# Fitting a nanobody to aspartate kinase

The starting design is a nanobody that sits against a helix and the following loop of its target, aspartate kinase from Actinomycetaceae. Every structure and binding outcome here is computed rather than measured.

Target sequence: MSSYSDFDLALSKLHPHMYGKYVFLSERDGLPAGLEPFAQIREEEGLTSIVPLEQAKAAGLAAGKRIYRRITLDCDVSLEETGLTFTVASQLASQSIPCNVLSGLHHDHLMVPAARAQEAISLLEQLSQQAKGWLQY

Starting design: QLQLVESGGGLVQPGGSLRLSCEASGFIFSLIDSYWYRQAPGKQRELVAFISSDGRTNYADSVKGRFTISRDNAKNTVYLQMNSLRPEDTAIYYCVTLEADSDDLDGYWGKGTPVTVSS

Co-folded model of the target and the binder:
Amino acid sequence: MSSYSDFDLALSKLHPHMYGKYVFLSERDGLPAGLEPFAQIREEEGLTSIVPLEQAKAAGLAAGKRIYRRITLDCDVSLEETGLTFTVASQLASQSIPCNVLSGLHHDHLMVPAARAQEAISLLEQLSQQAKGWLQY
Amino acid sequence: QLQLVESGGGLVQPGGSLRLSCEASGFIFSLIDSYWYRQAPGKQRELVAFISSDGRTNYADSVKGRFTISRDNAKNTVYLQMNSLRPEDTAIYYCVTLEADSDDLDGYWGKGTPVTVSS
Repeated sequence: MSSYSDFDLALSKLHPHMYGKYVFLSERDGLPAGLEPFAQIREEEGLTSIVPLEQAKAAGLAAGKRIYRRITLDCDVSLEETGLTFTVASQLASQSIPCNVLSGLHHDHLMVPAARAQEAISLLEQLSQQAKGWLQY
Repeated sequence: QLQLVESGGGLVQPGGSLRLSCEASGFIFSLIDSYWYRQAPGKQRELVAFISSDGRTNYADSVKGRFTISRDNAKNTVYLQMNSLRPEDTAIYYCVTLEADSDDLDGYWGKGTPVTVSS
């Protein structure tokens, strides 16, 4: 089982990095040609696609959508790791920041409302700095 | 002060044509992207056609080849030419605008103009 020190080590290496703006689209017939989604999830209601905002605007698909920013945790963690994703999501939830987590093979990616993204990344950086302090003592 | 006024809807037989107009007042017309959406009774709103501020267009597959969106910057007006109309085109048609360079995606919606395609 993981110890507190393993968990604190993972937190100390979060290295959150903010990327661009995205919208979520749900398209029953798939995305129009030429769009390059960040991620797609097949649901019963249609294909959910997370698409860069500028591509959605150019295709006329941005009206009425909400803007999210992607925060990627640069640390490379196993899909079998436990606790890290929960801790990250819980920290954002404690400040009522919506957080949509996408766990890739190499990284967790957090989609957060664009208006709250700077606050979100600052909280994650503070969490990581606190973990570094704990490891030193 | 901002207004979108749709006109040109009505009753038409299958195979007929209608031209919808949307006059935009109070907008900087050269900076807006324009949309036509429609909503049939009991169905969700769907995009019909899009025209960007610089004239790029996109259409729903269900109307491609039959409908044409255009804009007249001198008249601050967006048009939807609807040809070869079918009963399934029956809906309320809405004009929608967004500023092209804004992150405000809610847009401004007109009140809609009804179109009925029936024998």

Residues are numbered sequentially along each chain, without an antibody scheme. The binder's Y35 in CDR1 and F50 and N58 in CDR2 meet the target near A59 and G60, where the helix ends. CDR3 follows the loop: binder L105 makes a backbone hydrogen bond with target G64, while binder D103 and D106 form salt bridges with target K21 and R66, respectively.

All edits are in the binder. Each variant is built from, and compared with, the best design so far, called the baseline.

## The helix end and the CDR3 charges

Problem: Y35 rests on target G60 and A63, F50 on target A59 and G60, and D101 grazes target K57. Is Y to H at position 35, with F to L at 50 and D to N at 101, a predicted gain-of-affinity combination?

Solution: No, it sharply reduces predicted affinity. No reliable pose emerges. Broad aromatic rings may cover these small target residues better than their replacements do.

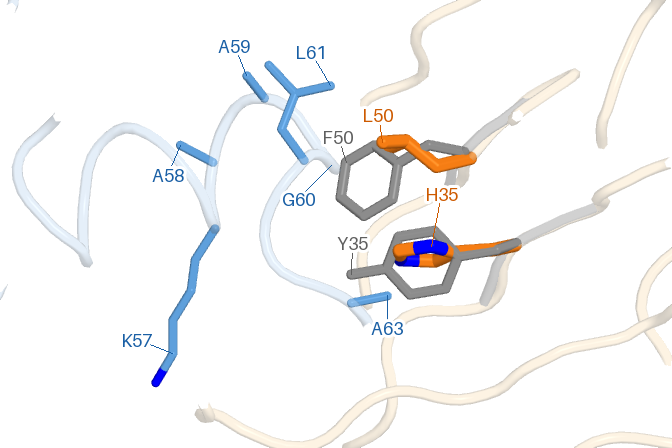
Y to H at 35 and F to L at 50 are overlaid on the baseline pose, with old side chains gray, new ones orange, and target residues including A59, G60 and A63 blue. Dashes in these pictures mark polar contacts in a single prediction; the text follows the consensus of the predictions, so the two can differ.

Problem: D103 pairs with target K21 and touches target I67, while D106 pairs with target R66. Say we engineer D to E at positions 103 and 106. Gain, loss, or no real change in predicted binding?

Solution: A predicted loss, with the binder's placement uncertain. Both edits preserve charge, so the extra length may fit poorly at one or both sites.

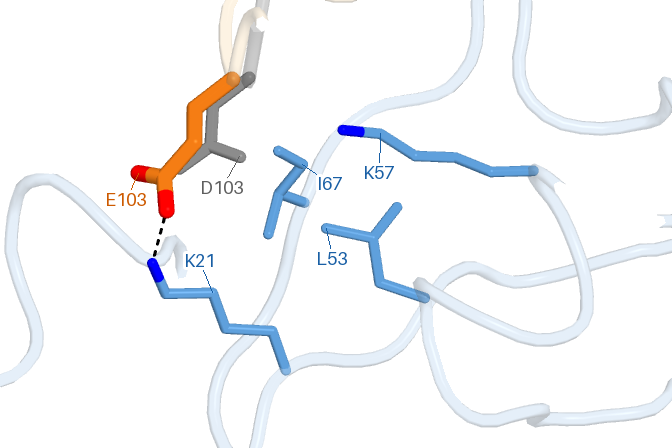
D to E at 103 is shown near target K21 and I67.

Problem: A100 only brushes target K57, and D106 pairs with target R66. Is the variant with A to R at position 100 and D to Q at 106 expected to bind less well than the baseline?

Solution: No, it is expected to bind better, and it becomes the baseline. R100 still only brushes target K57, while Q106 trades the salt bridge for packing against target G64. That bridge appears dispensable, but the contacts do not explain the gain.

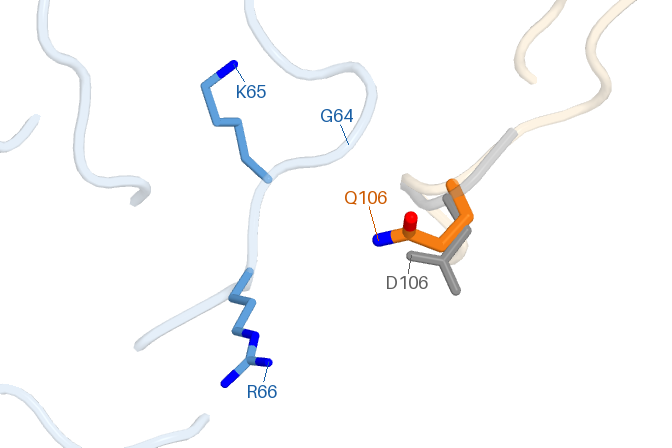
D to Q at 106 is shown beside target G64, K65 and R66.

Problem: Y35 now touches target G60, F50 covers target A58 through G60, and Q106 meets target G64. If we make Y to Q at position 35, F to N at 50 and Q to N at 106, do we lose predicted affinity?

Solution: Yes, predicted affinity falls steeply, leaving no dependable pose. Small polar amides plausibly cannot replace the packing surface of two rings.

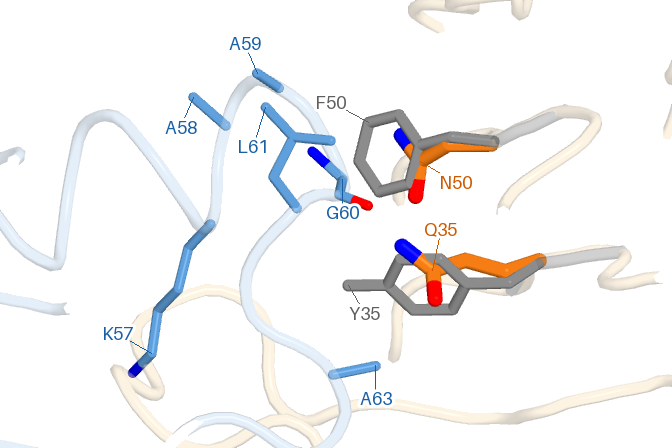
Y to Q at 35 and F to N at 50 are overlaid on the baseline pose near target A58, A59 and G60.

## The target loop and its flanks

Problem: F50 covers target A58 through G60, and D104 has no lasting contact. L105 lies against target L53, A62, K65 and I67, bonding backbone to backbone with G64. Is F to Y at position 50, with D to E at 104 and L to V at 105, a predicted gain-of-affinity combination?

Solution: Yes, predicted affinity improves, and all three edits carry forward. The pose shifts: Y50 meets target K57 and A58, and E104 reaches target G64. V105 nestles against target A62, A63 and I67, with backbone hydrogen bonds to both G64 and K65.

Target K57 gains a salt bridge from binder D33, plus packing and a hydrogen bond to its backbone from binder Y35. The bonds from binder N58, S102 and D103 to target A59, K57 and K21, respectively, disappear. Compact valine favors an extended backbone and may help the loops pair, although no edit can be credited alone.

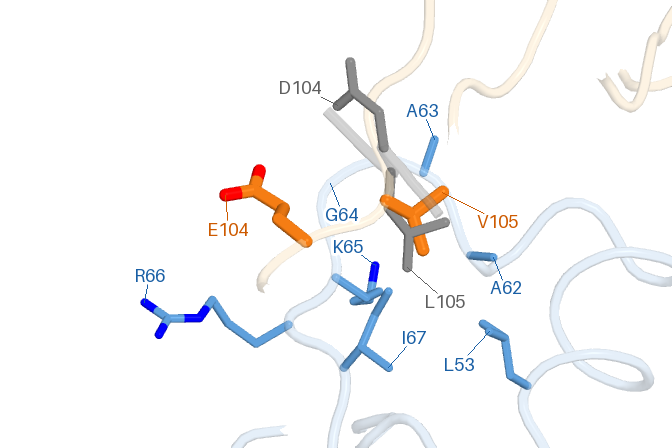
D to E at 104 and L to V at 105 are shown along target A62 through I67.

Problem: Y35 bonds to the backbone of target K57 and touches target G60, Y50 covers target K57 and A58, and V105 pairs with the target loop. Say we engineer Y to S at position 35, Y to R at 50 and V to W at 105. Gain, loss, or no real change in modelled binding?

Solution: A large modelled loss, without a trustworthy pose. Removing both rings may strip packing from the helix, and tryptophan may crowd the loop.

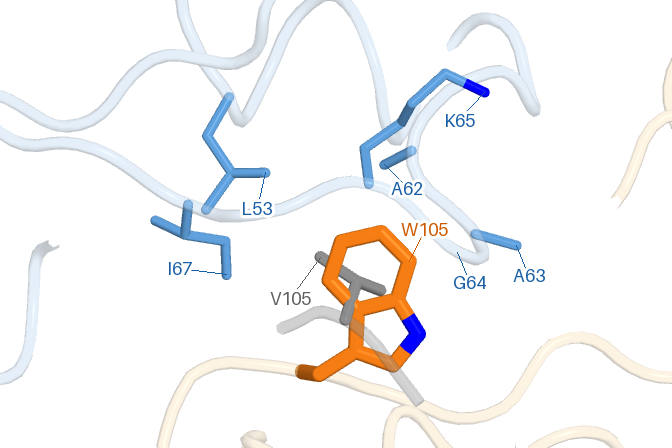
V to W at 105 is shown near target A62, A63 and I67.

Problem: S102 touches target A115, and their backbones share a hydrogen bond. Is the variant with S to V at position 102 predicted to bind less well than the baseline?

Solution: No, it is predicted to bind about as well, and the baseline keeps serine. V102 still touches target A115 but lacks the hydrogen bond, suggesting that the bond adds little or that packing offsets it.

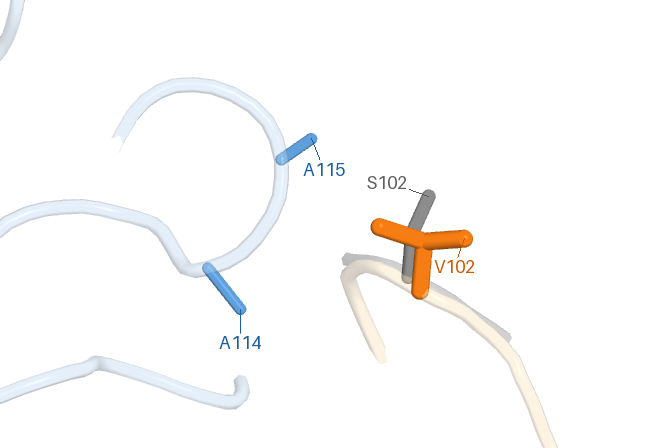
S to V at 102 is shown beside target A114 and A115.

Problem: Binder N58 bonds to the backbone of target A58, L98 touches target K57 and A63, and V105 fits against the target loop. If we make N to F at position 58, L to F at 98 and V to L at 105, do we lose predicted affinity?

Solution: Yes, predicted affinity falls heavily, and the pose is unresolved. Phenylalanine cannot supply asparagine's side-chain hydrogen bond, and all three edits add bulk. Leucine fits at 105 in the starting pose, so any crowding probably depends on the shifted pose or the accompanying edits.

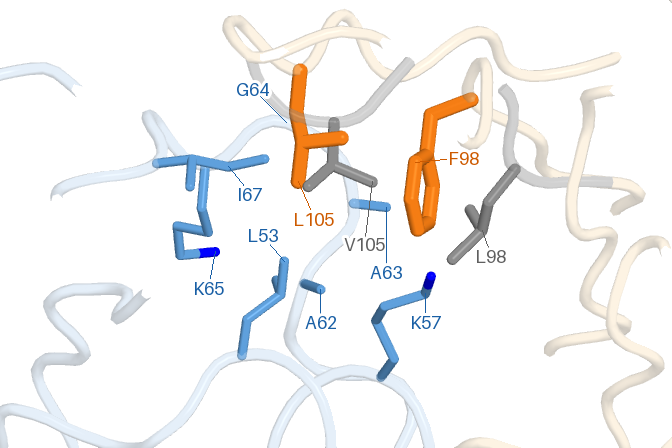
L to F at 98 and V to L at 105 are shown near target K57, A63 and I67.

Problem: Y35 and Y50 together cover target K57, A58 and G60, while S102 meets target A115. Is Y to R at position 35, with Y to A at 50 and S to E at 102, a predicted gain-of-affinity combination?

Solution: No, it greatly reduces predicted affinity. With no clear placement to inspect, likely causes are lost aromatic packing and a positive charge introduced beside target K57.

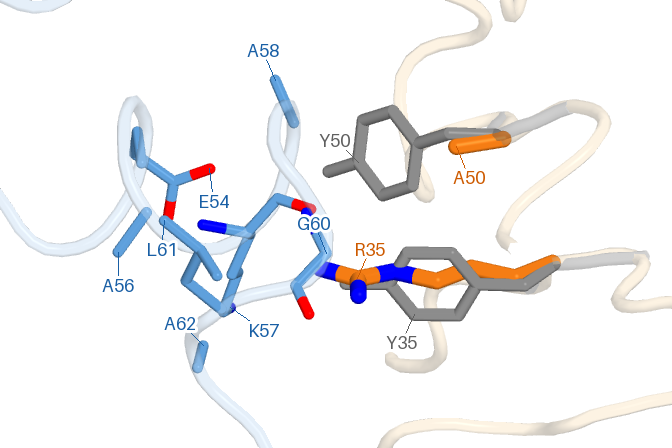
Y to R at 35 and Y to A at 50 are overlaid on the baseline pose near target K57, A58 and G60.

Problem: D103 uses its backbone to bond with target R66 and I67, and E104 touches target G64. Say we engineer D to W at position 103 and E to L at 104. Gain, loss, or no real change in computed binding?

Solution: A computed loss. W103 keeps the backbone bond to target I67 but only leans on target R66, while L104 touches target G64 and R66. The added packing may not repay losing a hydrogen bond and two negative charges near a basic surface.

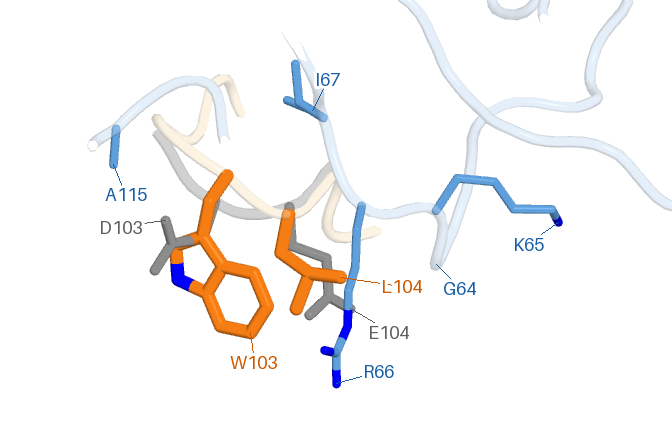
D to W at 103 and E to L at 104 are shown beside target G64, R66 and I67.

## Around target K57

Problem: D33 forms a salt bridge with target K57, D101 grazes target I67, and S102 meets target A115. Is the variant with D to Y at position 33, D to K at 101 and S to I at 102 expected to bind less well than the baseline?

Solution: Yes, it is expected to bind far less well, and no convincing pose appears. Tyrosine cannot keep the salt bridge, and the added lysine may be repelled by the target's lysines.

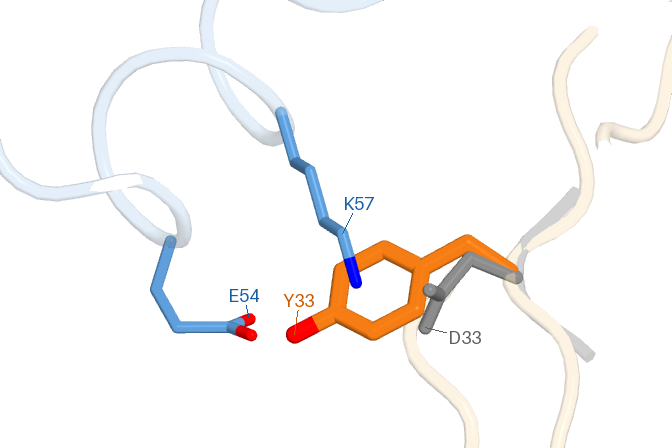
D to Y at 33 is overlaid on the baseline pose near target E54 and K57.

Problem: Y35 contacts target K57 and G60, and Y50 contacts target K57 and A58. If we make Y to W at position 35 and Y to R at 50, do we lose predicted affinity?

Solution: Yes, predicted affinity drops sharply, and the placement is unreliable. Tryptophan is larger and lacks tyrosine's hydroxyl, while arginine brings positive charge near target K57. Either could be responsible.

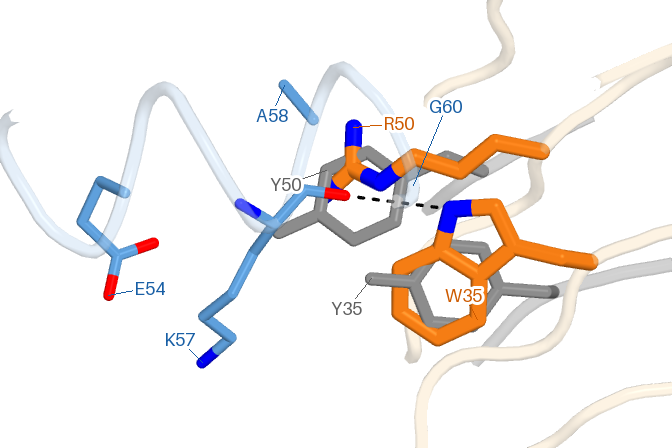
Y to W at 35 and Y to R at 50 are shown near target K57, A58 and G60.

Problem: R100 now lies close to target K21, which is also positive. Is R to E at position 100 a predicted gain-of-affinity edit?

Solution: Yes, predicted affinity improves, and this variant becomes the baseline. E100 forms salt bridges with target K21 and K57 and rests against target K57 and I67. This lone edit earns the credit, probably because turning repulsion into attraction outweighs sitting near negative target E54.

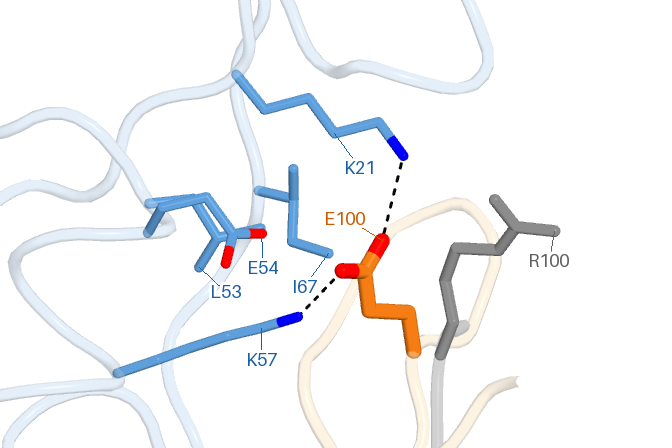
R to E at 100 is shown among target K21, E54, K57 and I67.

Problem: Y50 covers target K57 and A58, D103 bonds to the backbones of target I67 and A115, and V105 pairs with target G64 and K65. Say we engineer Y to I at position 50, D to E at 103 and V to Y at 105. Gain, loss, or no real change in predicted binding?

Solution: A large predicted loss, with no settled pose. Larger CDR3 side chains may disturb the backbone pairing, and isoleucine offers the helix no flat ring.

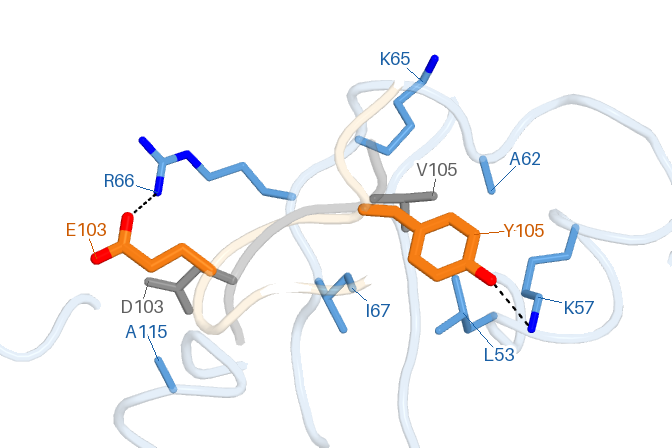
D to E at 103 and V to Y at 105 are shown near target K65, I67 and A115.

Problem: Y50 lies against target K57 and A58. Is the variant with Y to F at position 50 predicted to bind less well than the baseline?

Solution: No, predicted binding is about equal, and tyrosine stays. F50 touches the same target residues, suggesting that the hydroxyl matters little here.

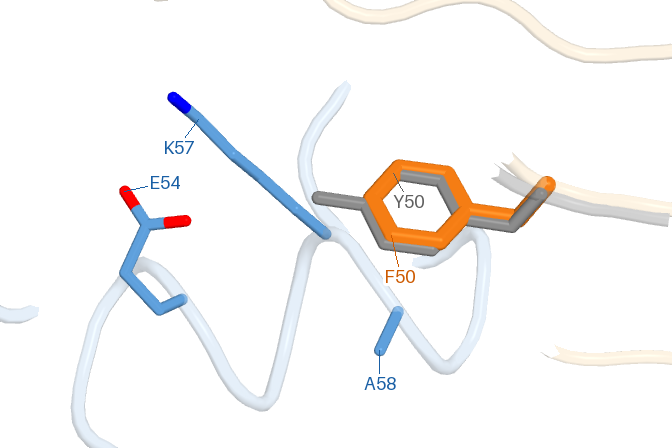
Y to F at 50 is shown beside target E54, K57 and A58.

Problem: Y35 contacts target K57 and G60, L98 touches target K57 and A63, and E100 bridges target K21 and K57. If we make Y to L at position 35, L to N at 98 and E to D at 100, do we lose modelled affinity?

Solution: Yes, modelled affinity falls a long way, and the pose is in doubt. Leucine lacks the hydroxyl, asparagine offers less nonpolar surface, and aspartate may be too short to reach both lysines. Their effects cannot be separated.

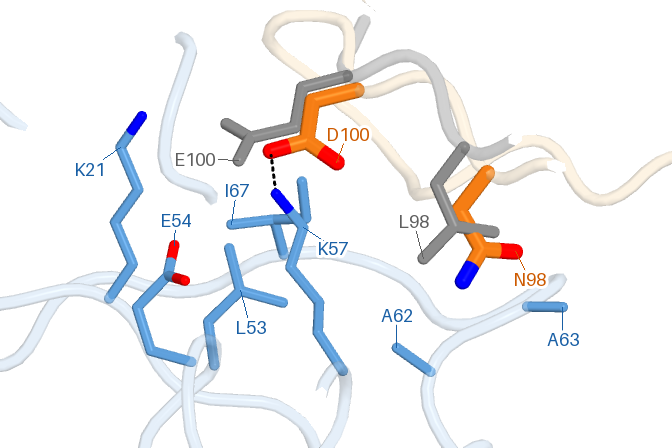
L to N at 98 and E to D at 100 are shown near target K21, K57 and A63.

Problem: Y50 covers target K57 and A58, while E100 bridges target K21 and K57 and touches target I67. Is Y to M at position 50, with E to M at 100, a predicted gain-of-affinity combination?

Solution: No, it strongly reduces predicted affinity. M50 touches only target A58, and M100 meets target L53 and K57 without salt bridges. Binder D33 stops packing against target K57, though binder D103 gains a backbone hydrogen bond to target R66. Nonpolar contact seems a poor exchange for charge pairing and ring coverage.

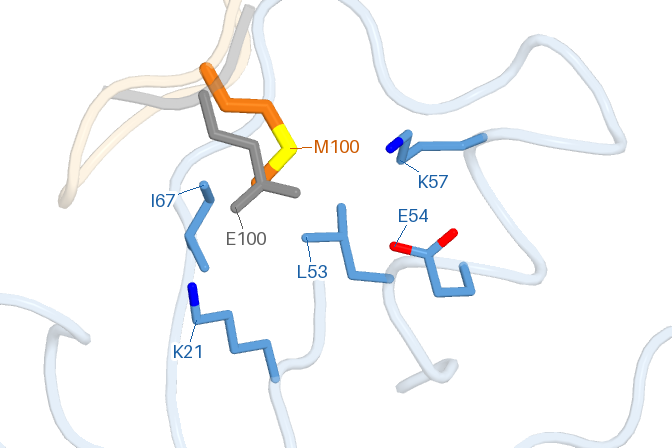
E to M at 100 is shown among target K21, L53 and K57.

## The whole interface

The best design carries F to Y at position 50, A to E at 100, D to E at 104, L to V at 105 and D to Q at 106. It is predicted to bind far better than the start, with moderate confidence in its modelled interface.

Final design: QLQLVESGGGLVQPGGSLRLSCEASGFIFSLIDSYWYRQAPGKQRELVAYISSDGRTNYADSVKGRFTISRDNAKNTVYLQMNSLRPEDTAIYYCVTLEEDSDEVQGYWGKGTPVTVSS

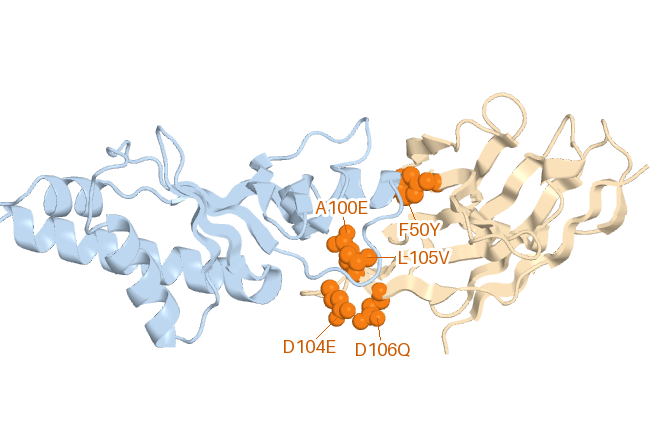
The final complex shows the target in pale blue and the binder in pale orange, with side chains that differ from the start as orange spheres.

The predictions favor surrounding target K57 with complementary chemistry. Binder D33 and E100 pair with its charge, E100 also reaches target K21, and binder Y35, Y50 and L98 supply packing. Position 50 accepts tyrosine or phenylalanine. Tyrosine is the safest choice at 35, although its replacements all come with other edits. Nearby, binder R56 pairs with target E54, and binder N58 bonds to the backbone of target A58.

Along the loop, the predictions favor backbone pairing, with compact binder V105 against target G64 and K65, and binder D103 against target I67. Position 102 tolerates serine or valine, and a salt bridge from 106 appears unnecessary. They disfavor combinations that remove the rings at 35 and 50, enlarge 103 or 105, or take away the acids facing the target's lysines.